# Antibody Fv designs against a Caudoviricetes dUTP diphosphatase

Target dUTP diphosphatase: MTKSIKVKVINESTTNALPAYETEGSAGMDLRAHINGDSPFSKIVKIENKEEHVIDIAPGELRLISTGLKVEIPAGYELQVRPRSGLAYKNMVTVLNSPGTIDSDYRGVVGVLLFNHHPSTVFRVRNGERIAQAVFAEYVRAEYDNVTDLSATDRGEGGFGSTGK

Starting Fv, heavy and light chains: VH: EVQLVESGGGLVQPGGSLRLSCAASGFTIGNAFMNWVRQAPGKGLEWVSWILPQTDIIYYADSVKGRFTISRDNAKNSLSLQMNSLRDEDTAVYYCARDDVKLFLFVMAVWGQGTTVTVSS VL: DIQMTQSPSSVSASVGDRVTITCRASQGINNVLAWYQQKPGKAPKFLIYAASKLASGVPSRFSGSGSGTDFTLTISSLQPEDFATYYCLQYYRNRRTFGGGTKVEIK

Here is the predicted structure of the unmutated complex.
């Protein structure tokens, strides 16, 4: 049985569905690009006789791509933005770490920072295209107890303050 | 309040080295897109370098590539510019600047007040 | 790299004048252009992004226009505090470049 949390969401896209899990076993959901002309990096192109908004990422360059989603994450949880393996495998495109973690107090639009590792091919991001995975994760806050020694463990390679008497 | 304070400028001979520092407050520098920009006396602004958050992805202007190294120290919440093989034309006020990424822009919005480097024999 | 050609290099003007500054890119940059104001001994101040959008706190007498390769900064009625040097910046490519600057001087 998988624990669920309620997440309030504002979807600014008129065309993208909310992210959803593909299967009951899925840990993550696909995030889609929201490109509506607000970004100065965007342009309109014709694809199959329809005008579409796109952002082109040249080799060795990066772009922050909007998902059009604002989320309210319950305290004790975070939203992780992770790579889609298909982008890395087929296109040599990855999601950079920051701002890949969304804290519970963030209310801005969720963005995906894409980097094009390909040596020569431009990567085109189309509006509505899946560009990353979102994973909701529970976390705890650490409270440090500043000590001068640490306990021994059966691993034999415990913390820095090992049993080295 | 977001602030940037540059330091480490001074007088250095041609061929010498100097390390500039930029202390950040009000935000975590490891999560920011940071720049160095310089301005020679009586001249215009020249972009020098850009470093991405959390990675070693870095861009340099051709005029400094191979001689300058941008880096950050997350523990000190600071940005650095290591300048080697300095030339007379590297004499300038050096600014650090943070991009504003709201609205998915990468535009330098927050600037320090600069530190002066003089390369002279 | 994308070269930015800014003109004029200087302009003499009086308070109340309309001042127009132009910036030309060596290749298309969509609307990915910013304008900065700099006074002597001070850091640049961010004025305009995306060619035409005002940064927070910038007076409405400043406006920007253009797309592609040709861009304009206009000050509709010059004020004493507007005597400064103005720079355009393309940030379309990750390797950014500034224009050469336009000094606005008191006549």
């Amino acid at each position: 049985m998988t624990k669920s949390i309620k997440v309030k969401v504002i979807n600014e896209s008129t065309t993208n569905a909310l992210p959803a899990y593909e299967t009951e076993g899925s840990a993550g959901m696909d995030l889609r690009a929201h490109i509506n002309g607000d970004s100065p990096f965007s342009k309109i192109v014709k694809i199959e006789n329809k005008e579409e908004h796109v952002i082109d990422i040249a080799p060795g360059e990066l772009r922050l791509i909007s998902t059009g989603l604002k989320v309210e994450i319950p305290a004790g949880y975070e939203l992780q933005v992770r790579p889609r393996s298909g982008l890395a495998y087929k296109n040599m495109v990855t999601v950079l770490n920051s701002p890949g973690t969304i804290d519970s107090d963030y209310r801005g639009v969720v963005g995906v920072l894409l980097f094009n590792h390909h040596p020569s091919t431009v990567f085109r991001v189309r509006n509505g295209e899946r560009i990353a995975q979102a994973v909701f994760a529970e976390y705890v806050r650490a409270e440090y107890d500043n000590v001068t020694d640490l306990s021994a463990t059966d691993r034999g390679e415990g913390g820095f303050g090992s049993t080295g008497k | 309040e977001v602030q940037l304070v540059e330091s480490g400028g001074g007088l250095v001979q041609p061929g010498g080295s100097l390390r500039l520092s930029c202390a950040a407050s009000g935000f975590t520098i490891g999560n920011a897109f940071m720049n160095w920009v310089r301005q020679a006396p009586g001249k215009g602004l020249e972009w020098v370098s850009w470093i991405l958050p959390q990675t070693d992805i870095i861009y340099y202007a051709d005029s400094v590539k191979g001689r300058f190294t941008i880096s950050r120290d997350n523990a000190k919440n600071s940005l650095s510019l290591q300048m080697n093989s300095l030339r007379d034309e590297d004499t300038a006020v050096y600014y650090c600047a943070r991009d504003d990424v709201k609205l998915f822009l990468f535009v330098m919005a927050v600037w320090g007040q600069g530190t002066t480097v003089t390369v002279s024999s | 790299d994308i070269q930015m050609t800014q003109s004029p290099s200087s302009v003499s003007a009086s308070v109340g004048d309309r001042v127009t500054i132009t910036c030309r890119a060596s290749q298309g940059i969509n609307n990915v252009l910013a304008w900065y104001q700099q006074k002597p001994g001070k850091a640049p101040k961010f004025l305009i992004y995306a060619a035409s959008k005002l940064a927070s706190g910038v007076p409405s007498r400043f406006s920007g226009s253009g797309s592609g390769t040709d861009f304009t900064l206009t000050i509709s009625s010059l004020q004493p505090e507007d005597f400064a040097t103005y720079y355009c910046l393309q940030y379309y490519r990750n390797r950014r470049t500034f224009g050469g600057g336009t000094k606005v001087e008191i006549k």

Every structure and every statement about binding here comes from prediction, not measurement.

## Heavy CDR1 and CDR2

The first design puts methionine in place of heavy Gln54 (numbering runs sequentially along each chain), which rests against target Ser98. The predicted outcome is essentially no change in affinity, and the start remains the best design so far. Methionine only grazes target Asn97 and Ser98, suggesting that this position contributes little.

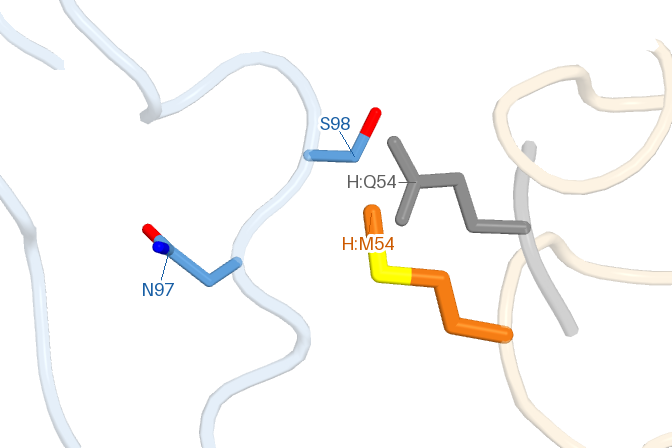
Methionine (orange) in place of heavy Gln54 (gray), with target Asn97 and Ser98 in blue. Throughout, dashed lines are the polar contacts of just the one model drawn; some don't hold up in repeat predictions, and the text doesn't count them.

The next design combines alanine in place of heavy Asn31, which skims target Ser98, with isoleucine in place of heavy Trp50, which lies against target Leu62. For this pair, predicted binding is lower, and neither mutation is kept. No reliable pose emerges. Losing the broad indole over a hydrophobic residue is a plausible cause, but the two mutations cannot be separated.

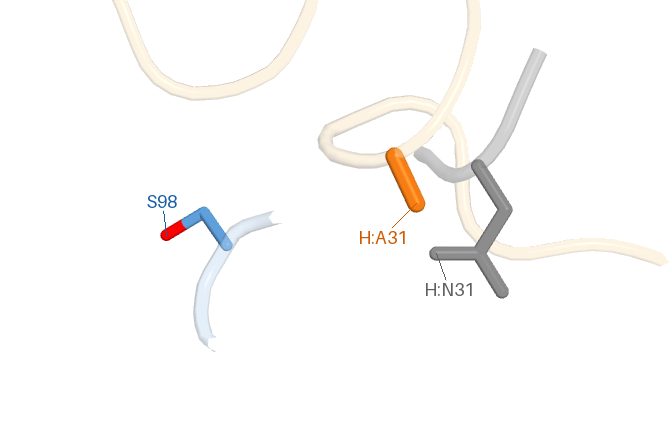
Alanine in place of heavy Asn31, with target Ser98.

## Heavy CDR3

Methionine is tried in place of heavy Phe104, whose ring covers target Leu64, Ser66, Val109 and Gly111. Following this mutation, the Fv is expected to bind more weakly, so phenylalanine stays. Methionine retains only Leu64 and Ser66, and light Asn94 loses its hydrogen bond to the target Leu62 backbone. A flat ring probably covers this patch better than a narrow, flexible chain.

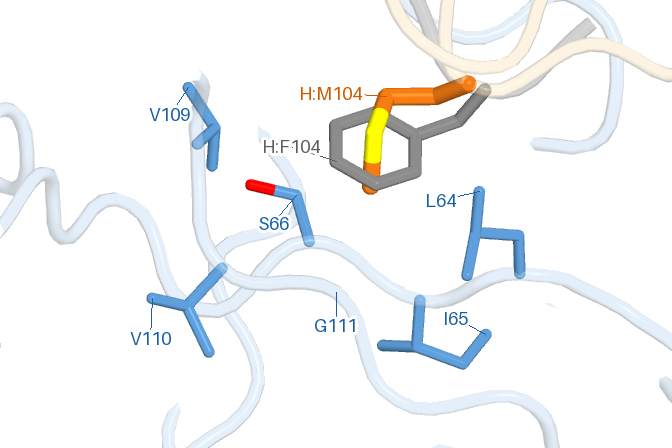
Methionine in place of heavy Phe104, with target Leu64, Ser66, Val109 and Gly111.

## The light chain around the target's Pro40 loop

One design pairs tyrosine in place of light Val32, which touches target Pro40 and Phe41, with threonine in place of light Arg93, which forms a salt bridge with target Glu61. The pair is predicted to leave the Fv binding far less tightly and is dropped. Without a trustworthy pose, crowding by tyrosine and loss of the salt bridge both remain possible explanations.

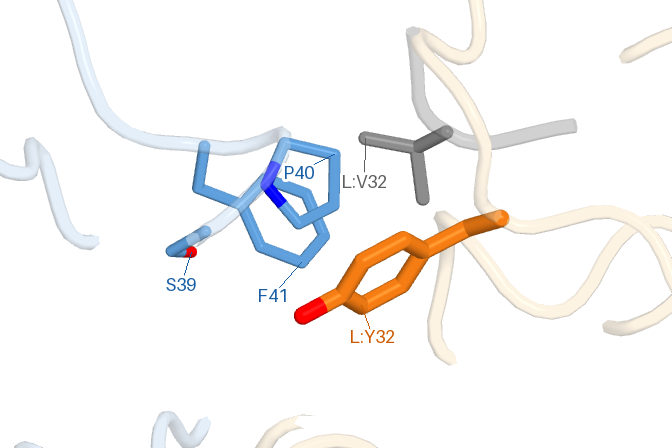
Tyrosine in place of light Val32, with target Ser39, Pro40 and Phe41.

Next comes lysine in place of light Asn31, which sits against target Pro40. As far as predicted binding goes, the mutation is beneficial, and this becomes the best design so far. Lysine keeps the proline contact, while light Asn30 gains a hydrogen bond to the target Phe41 backbone. No salt bridge appears, so the benefit may come from better seating of the loop.

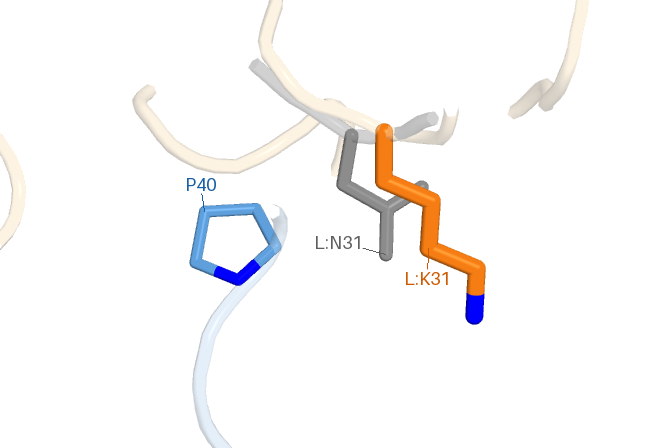
Lysine in place of light Asn31, with target Pro40.

On that background, lysine goes in place of light Ala50, another neighbor of target Pro40. With it, the computed verdict for binding is impairment, and alanine stays. The Fv adopts a different pose, in which the lysine forms a salt bridge with target Glu12. A long, charged side chain probably does not fit where the methyl group sits.

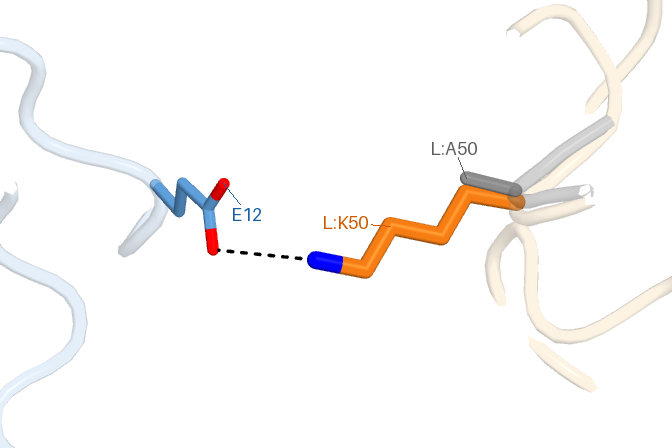
Lysine in place of light Ala50, with target Glu12 and the old binder laid onto the new pose.

## Along the target's Leu62 strand

This design has valine in place of heavy Leu52, which touches target Leu62, and phenylalanine in place of light Asn94, which hydrogen-bonds to target Glu61 and the Leu62 backbone. The predicted outcome is a gain of affinity, and both mutations join the best design so far. Valine still meets Leu62, while phenylalanine lies over target Gly60 and Glu61 and keeps a hydrogen bond from its own backbone to Glu61. Heavy Ile57 gains contact with target Phe115, and light Lys31 forms a backbone hydrogen bond with target Pro40. A ring may suit the open surface at a glycine, though neither mutation can take sole credit.

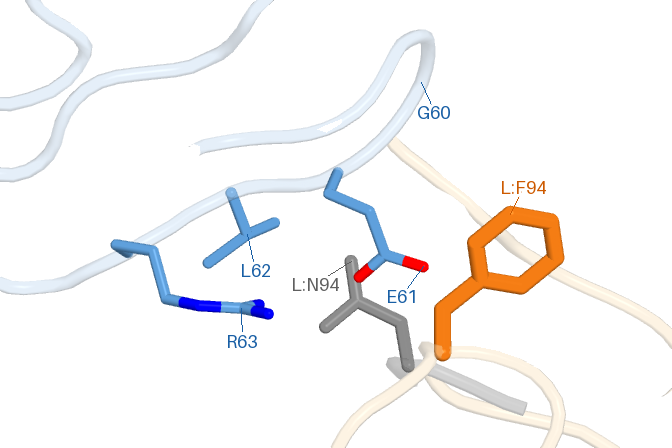
Phenylalanine in place of light Asn94, with target Gly60 through Arg63.

Leucine is then tried in place of heavy Tyr59, which hydrogen-bonds to the target Gly60 backbone and leans on Leu62. For this mutation, modelled binding is lower, so tyrosine is retained. Leucine makes no lasting target contact, and several contacts elsewhere disappear, although light Arg93 regains its salt bridge. The position seems to need tyrosine's reach and hydroxyl.

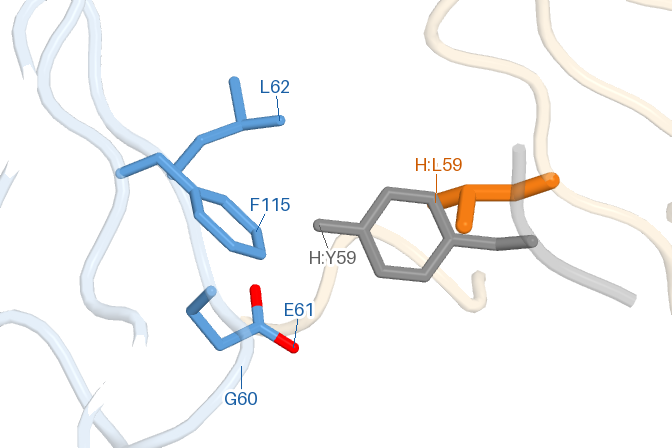
Leucine in place of heavy Tyr59, with target Gly60, Glu61, Leu62 and Phe115.

## Where both chains meet the target's loop and strands

Another design puts leucine in place of light Tyr91, which contacts target Phe41. Following this mutation, the Fv is predicted to bind more strongly, making it the best design so far. The new leucine hardly reaches Phe41, but heavy Leu105 now meets that ring, while heavy Phe106 loses contact with target Arg63. The smaller side chain may let its neighbors settle around Phe41.

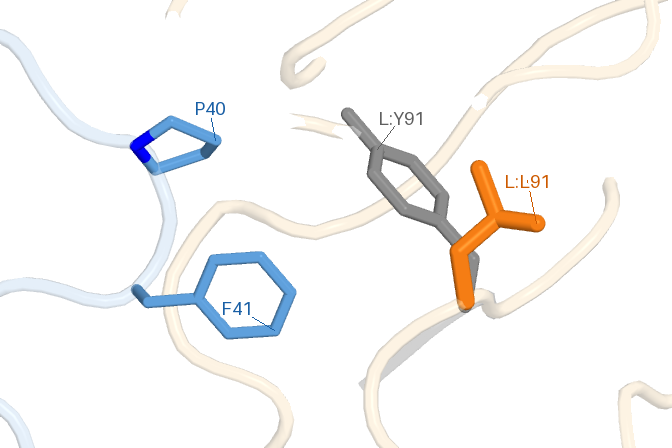
Leucine in place of light Tyr91, with target Pro40 and Phe41.

Histidine in place of heavy Phe104, now against target Leu64, Ser66 and Val109, comes with leucine in place of light Lys31, which touches and hydrogen-bonds to target Pro40. The pair is expected to leave the Fv binding much less tightly and is discarded. Histidine holds only Ser66, and leucine touches Pro40 without the backbone bond. A smaller, polar ring probably suits the hydrophobic patch poorly, but either mutation could contribute.

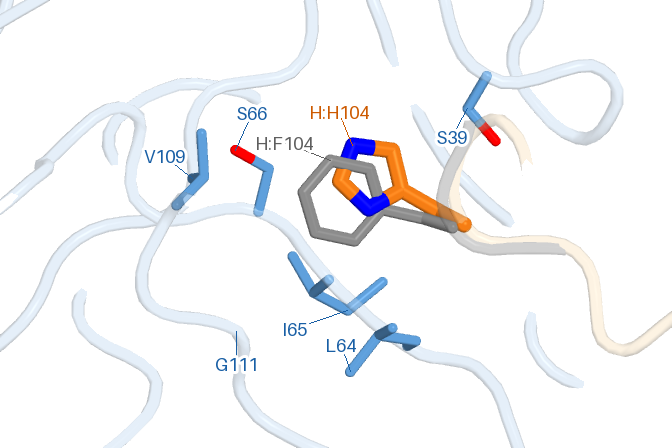
Histidine in place of heavy Phe104, with target Leu64, Ser66 and Val109.

Leucine returns in place of heavy Val52, beside target Leu62, together with serine in place of light Asn30, which hydrogen-bonds to the target backbone at Phe41 and Ser42. As far as computed binding goes, the combination is detrimental and is not kept. Leucine still touches Leu62. Serine bonds to the target Pro40 backbone instead, and light Lys31 loses its hold there. Serine may be too short to preserve this network, although its effect is not isolated.

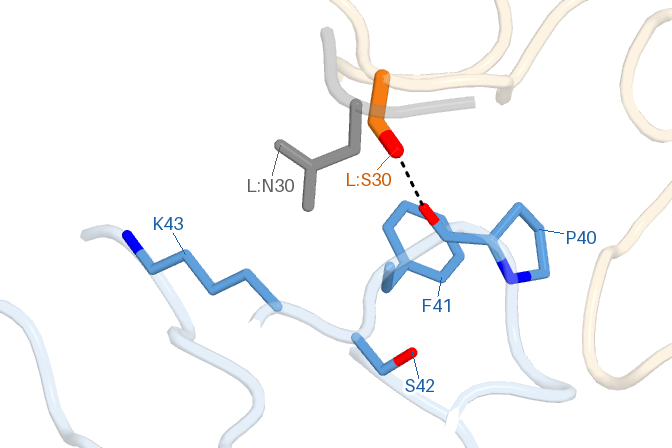
Serine in place of light Asn30, with target Pro40 through Lys43.

The next design has serine in place of heavy Leu103, which skims target Asp38 through Pro40, and glutamate in place of light Arg93, now only brushing target Ala58 and Glu61. With both introduced, the predicted verdict for binding is about no change, and the best design so far stands. Both new residues stay marginal, and light Phe94 loses contact with target Gly60. Tolerance of a charge reversal suggests that the arginine matters little on this background.

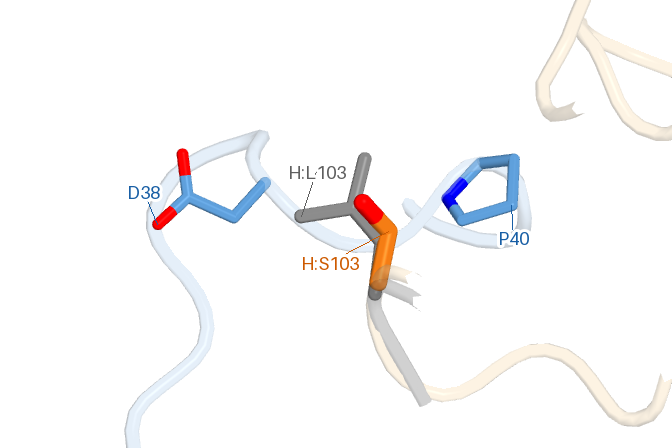
Serine in place of heavy Leu103, with target Asp38 and Pro40.

Leucine in place of heavy Phe104, on the target's Leu64 patch, is paired with asparagine in place of light Lys31, at target Pro40. The predicted outcome is a loss of affinity, and neither is carried forward. Leucine touches target Pro40, Leu64 and Ser66 but misses Val109, as methionine and histidine do. Asparagine scarcely meets Pro40, and light Asn30 loses its bond to target Phe41. The earlier single mutations suggest that both changes carry a cost.

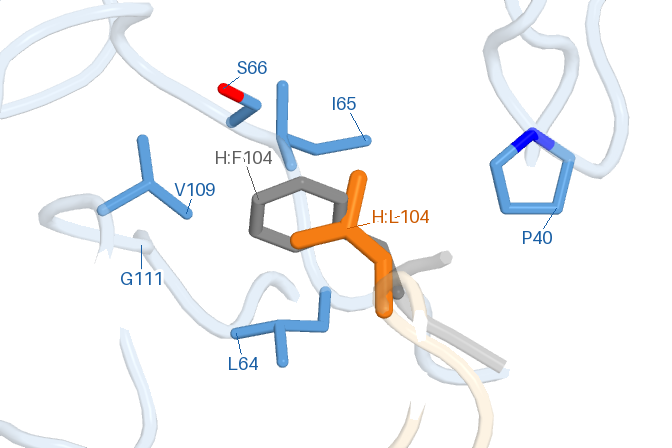
Leucine in place of heavy Phe104, with target Pro40, Leu64, Ser66 and Val109.

Tyrosine in place of heavy Leu105, against target Pro40 and Phe41, accompanies glutamate in place of light Phe94, over target Gly60 and Glu61. For this pair, predicted binding is lower, and both are set aside. Tyrosine keeps the loop contacts. Glutamate gains a salt bridge with target Arg63 and a hydrogen bond to the Leu62 backbone, but leaves Gly60 and sits close to Glu61. Charge repulsion may outweigh those gains, though tyrosine's bulk could also matter.

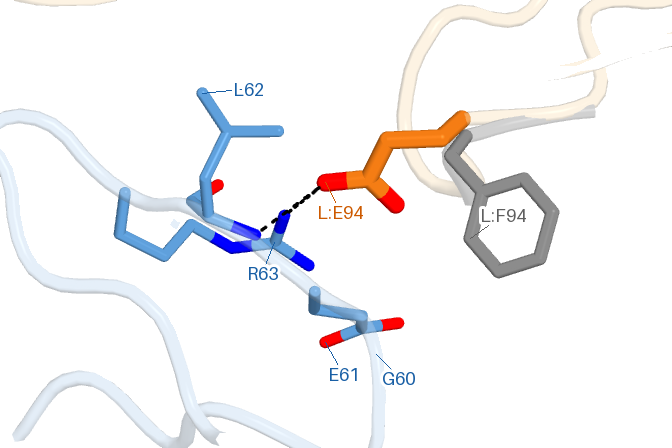
Glutamate in place of light Phe94, with target Gly60 through Arg63.

## The whole interface

The best design overall has valine in place of heavy Leu52, lysine in place of light Asn31, leucine in place of light Tyr91 and phenylalanine in place of light Asn94. Its predicted binding is far better than the start's, and its interface is modelled with confidence.

Its sequence: VH: EVQLVESGGGLVQPGGSLRLSCAASGFTIGNAFMNWVRQAPGKGLEWVSWIVPQTDIIYYADSVKGRFTISRDNAKNSLSLQMNSLRDEDTAVYYCARDDVKLFLFVMAVWGQGTTVTVSS VL: DIQMTQSPSSVSASVGDRVTITCRASQGINKVLAWYQQKPGKAPKFLIYAASKLASGVPSRFSGSGSGTDFTLTISSLQPEDFATYYCLQLYRFRRTFGGGTKVEIK

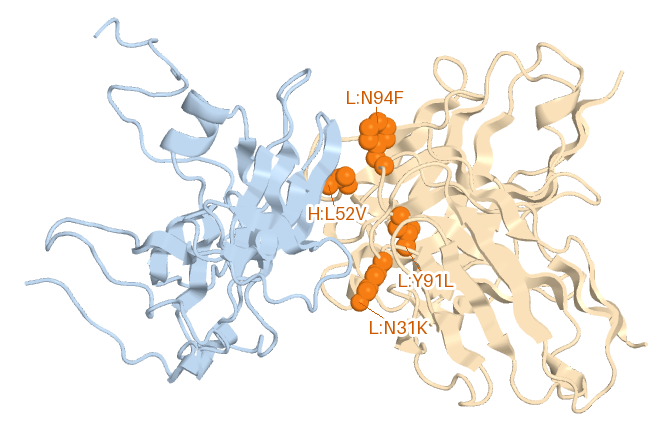
The final complex, with the target pale blue, the Fv pale orange and side chains that differ from the start as orange spheres.

The predictions favor hydrophobic cover for the target's strands. Heavy Phe33, Trp50, Val52 and Phe106 surround target Leu62, and heavy Ile57 meets target Leu96 and Phe115. Phenylalanine is preferred at heavy 104, reaching from target Leu64 to Val109, and tyrosine at heavy 59, bonding to the target backbone. Phenylalanine also appears suitable at light 94, although that position is only varied in pairs.

At the target's Pro40 loop, they favor light Asn30 and Lys31 for hydrogen bonds to the backbone, with aliphatic residues at light 32, 50 and 91 and heavy 105. Heavy 54, heavy 103 and light 93 look tolerant. The predictions argue against smaller or polar residues at heavy 104, lysine at light 50 and, less certainly, bulk at light 32 or negative charge at light 94. They do not reward trading close packing for a new salt bridge.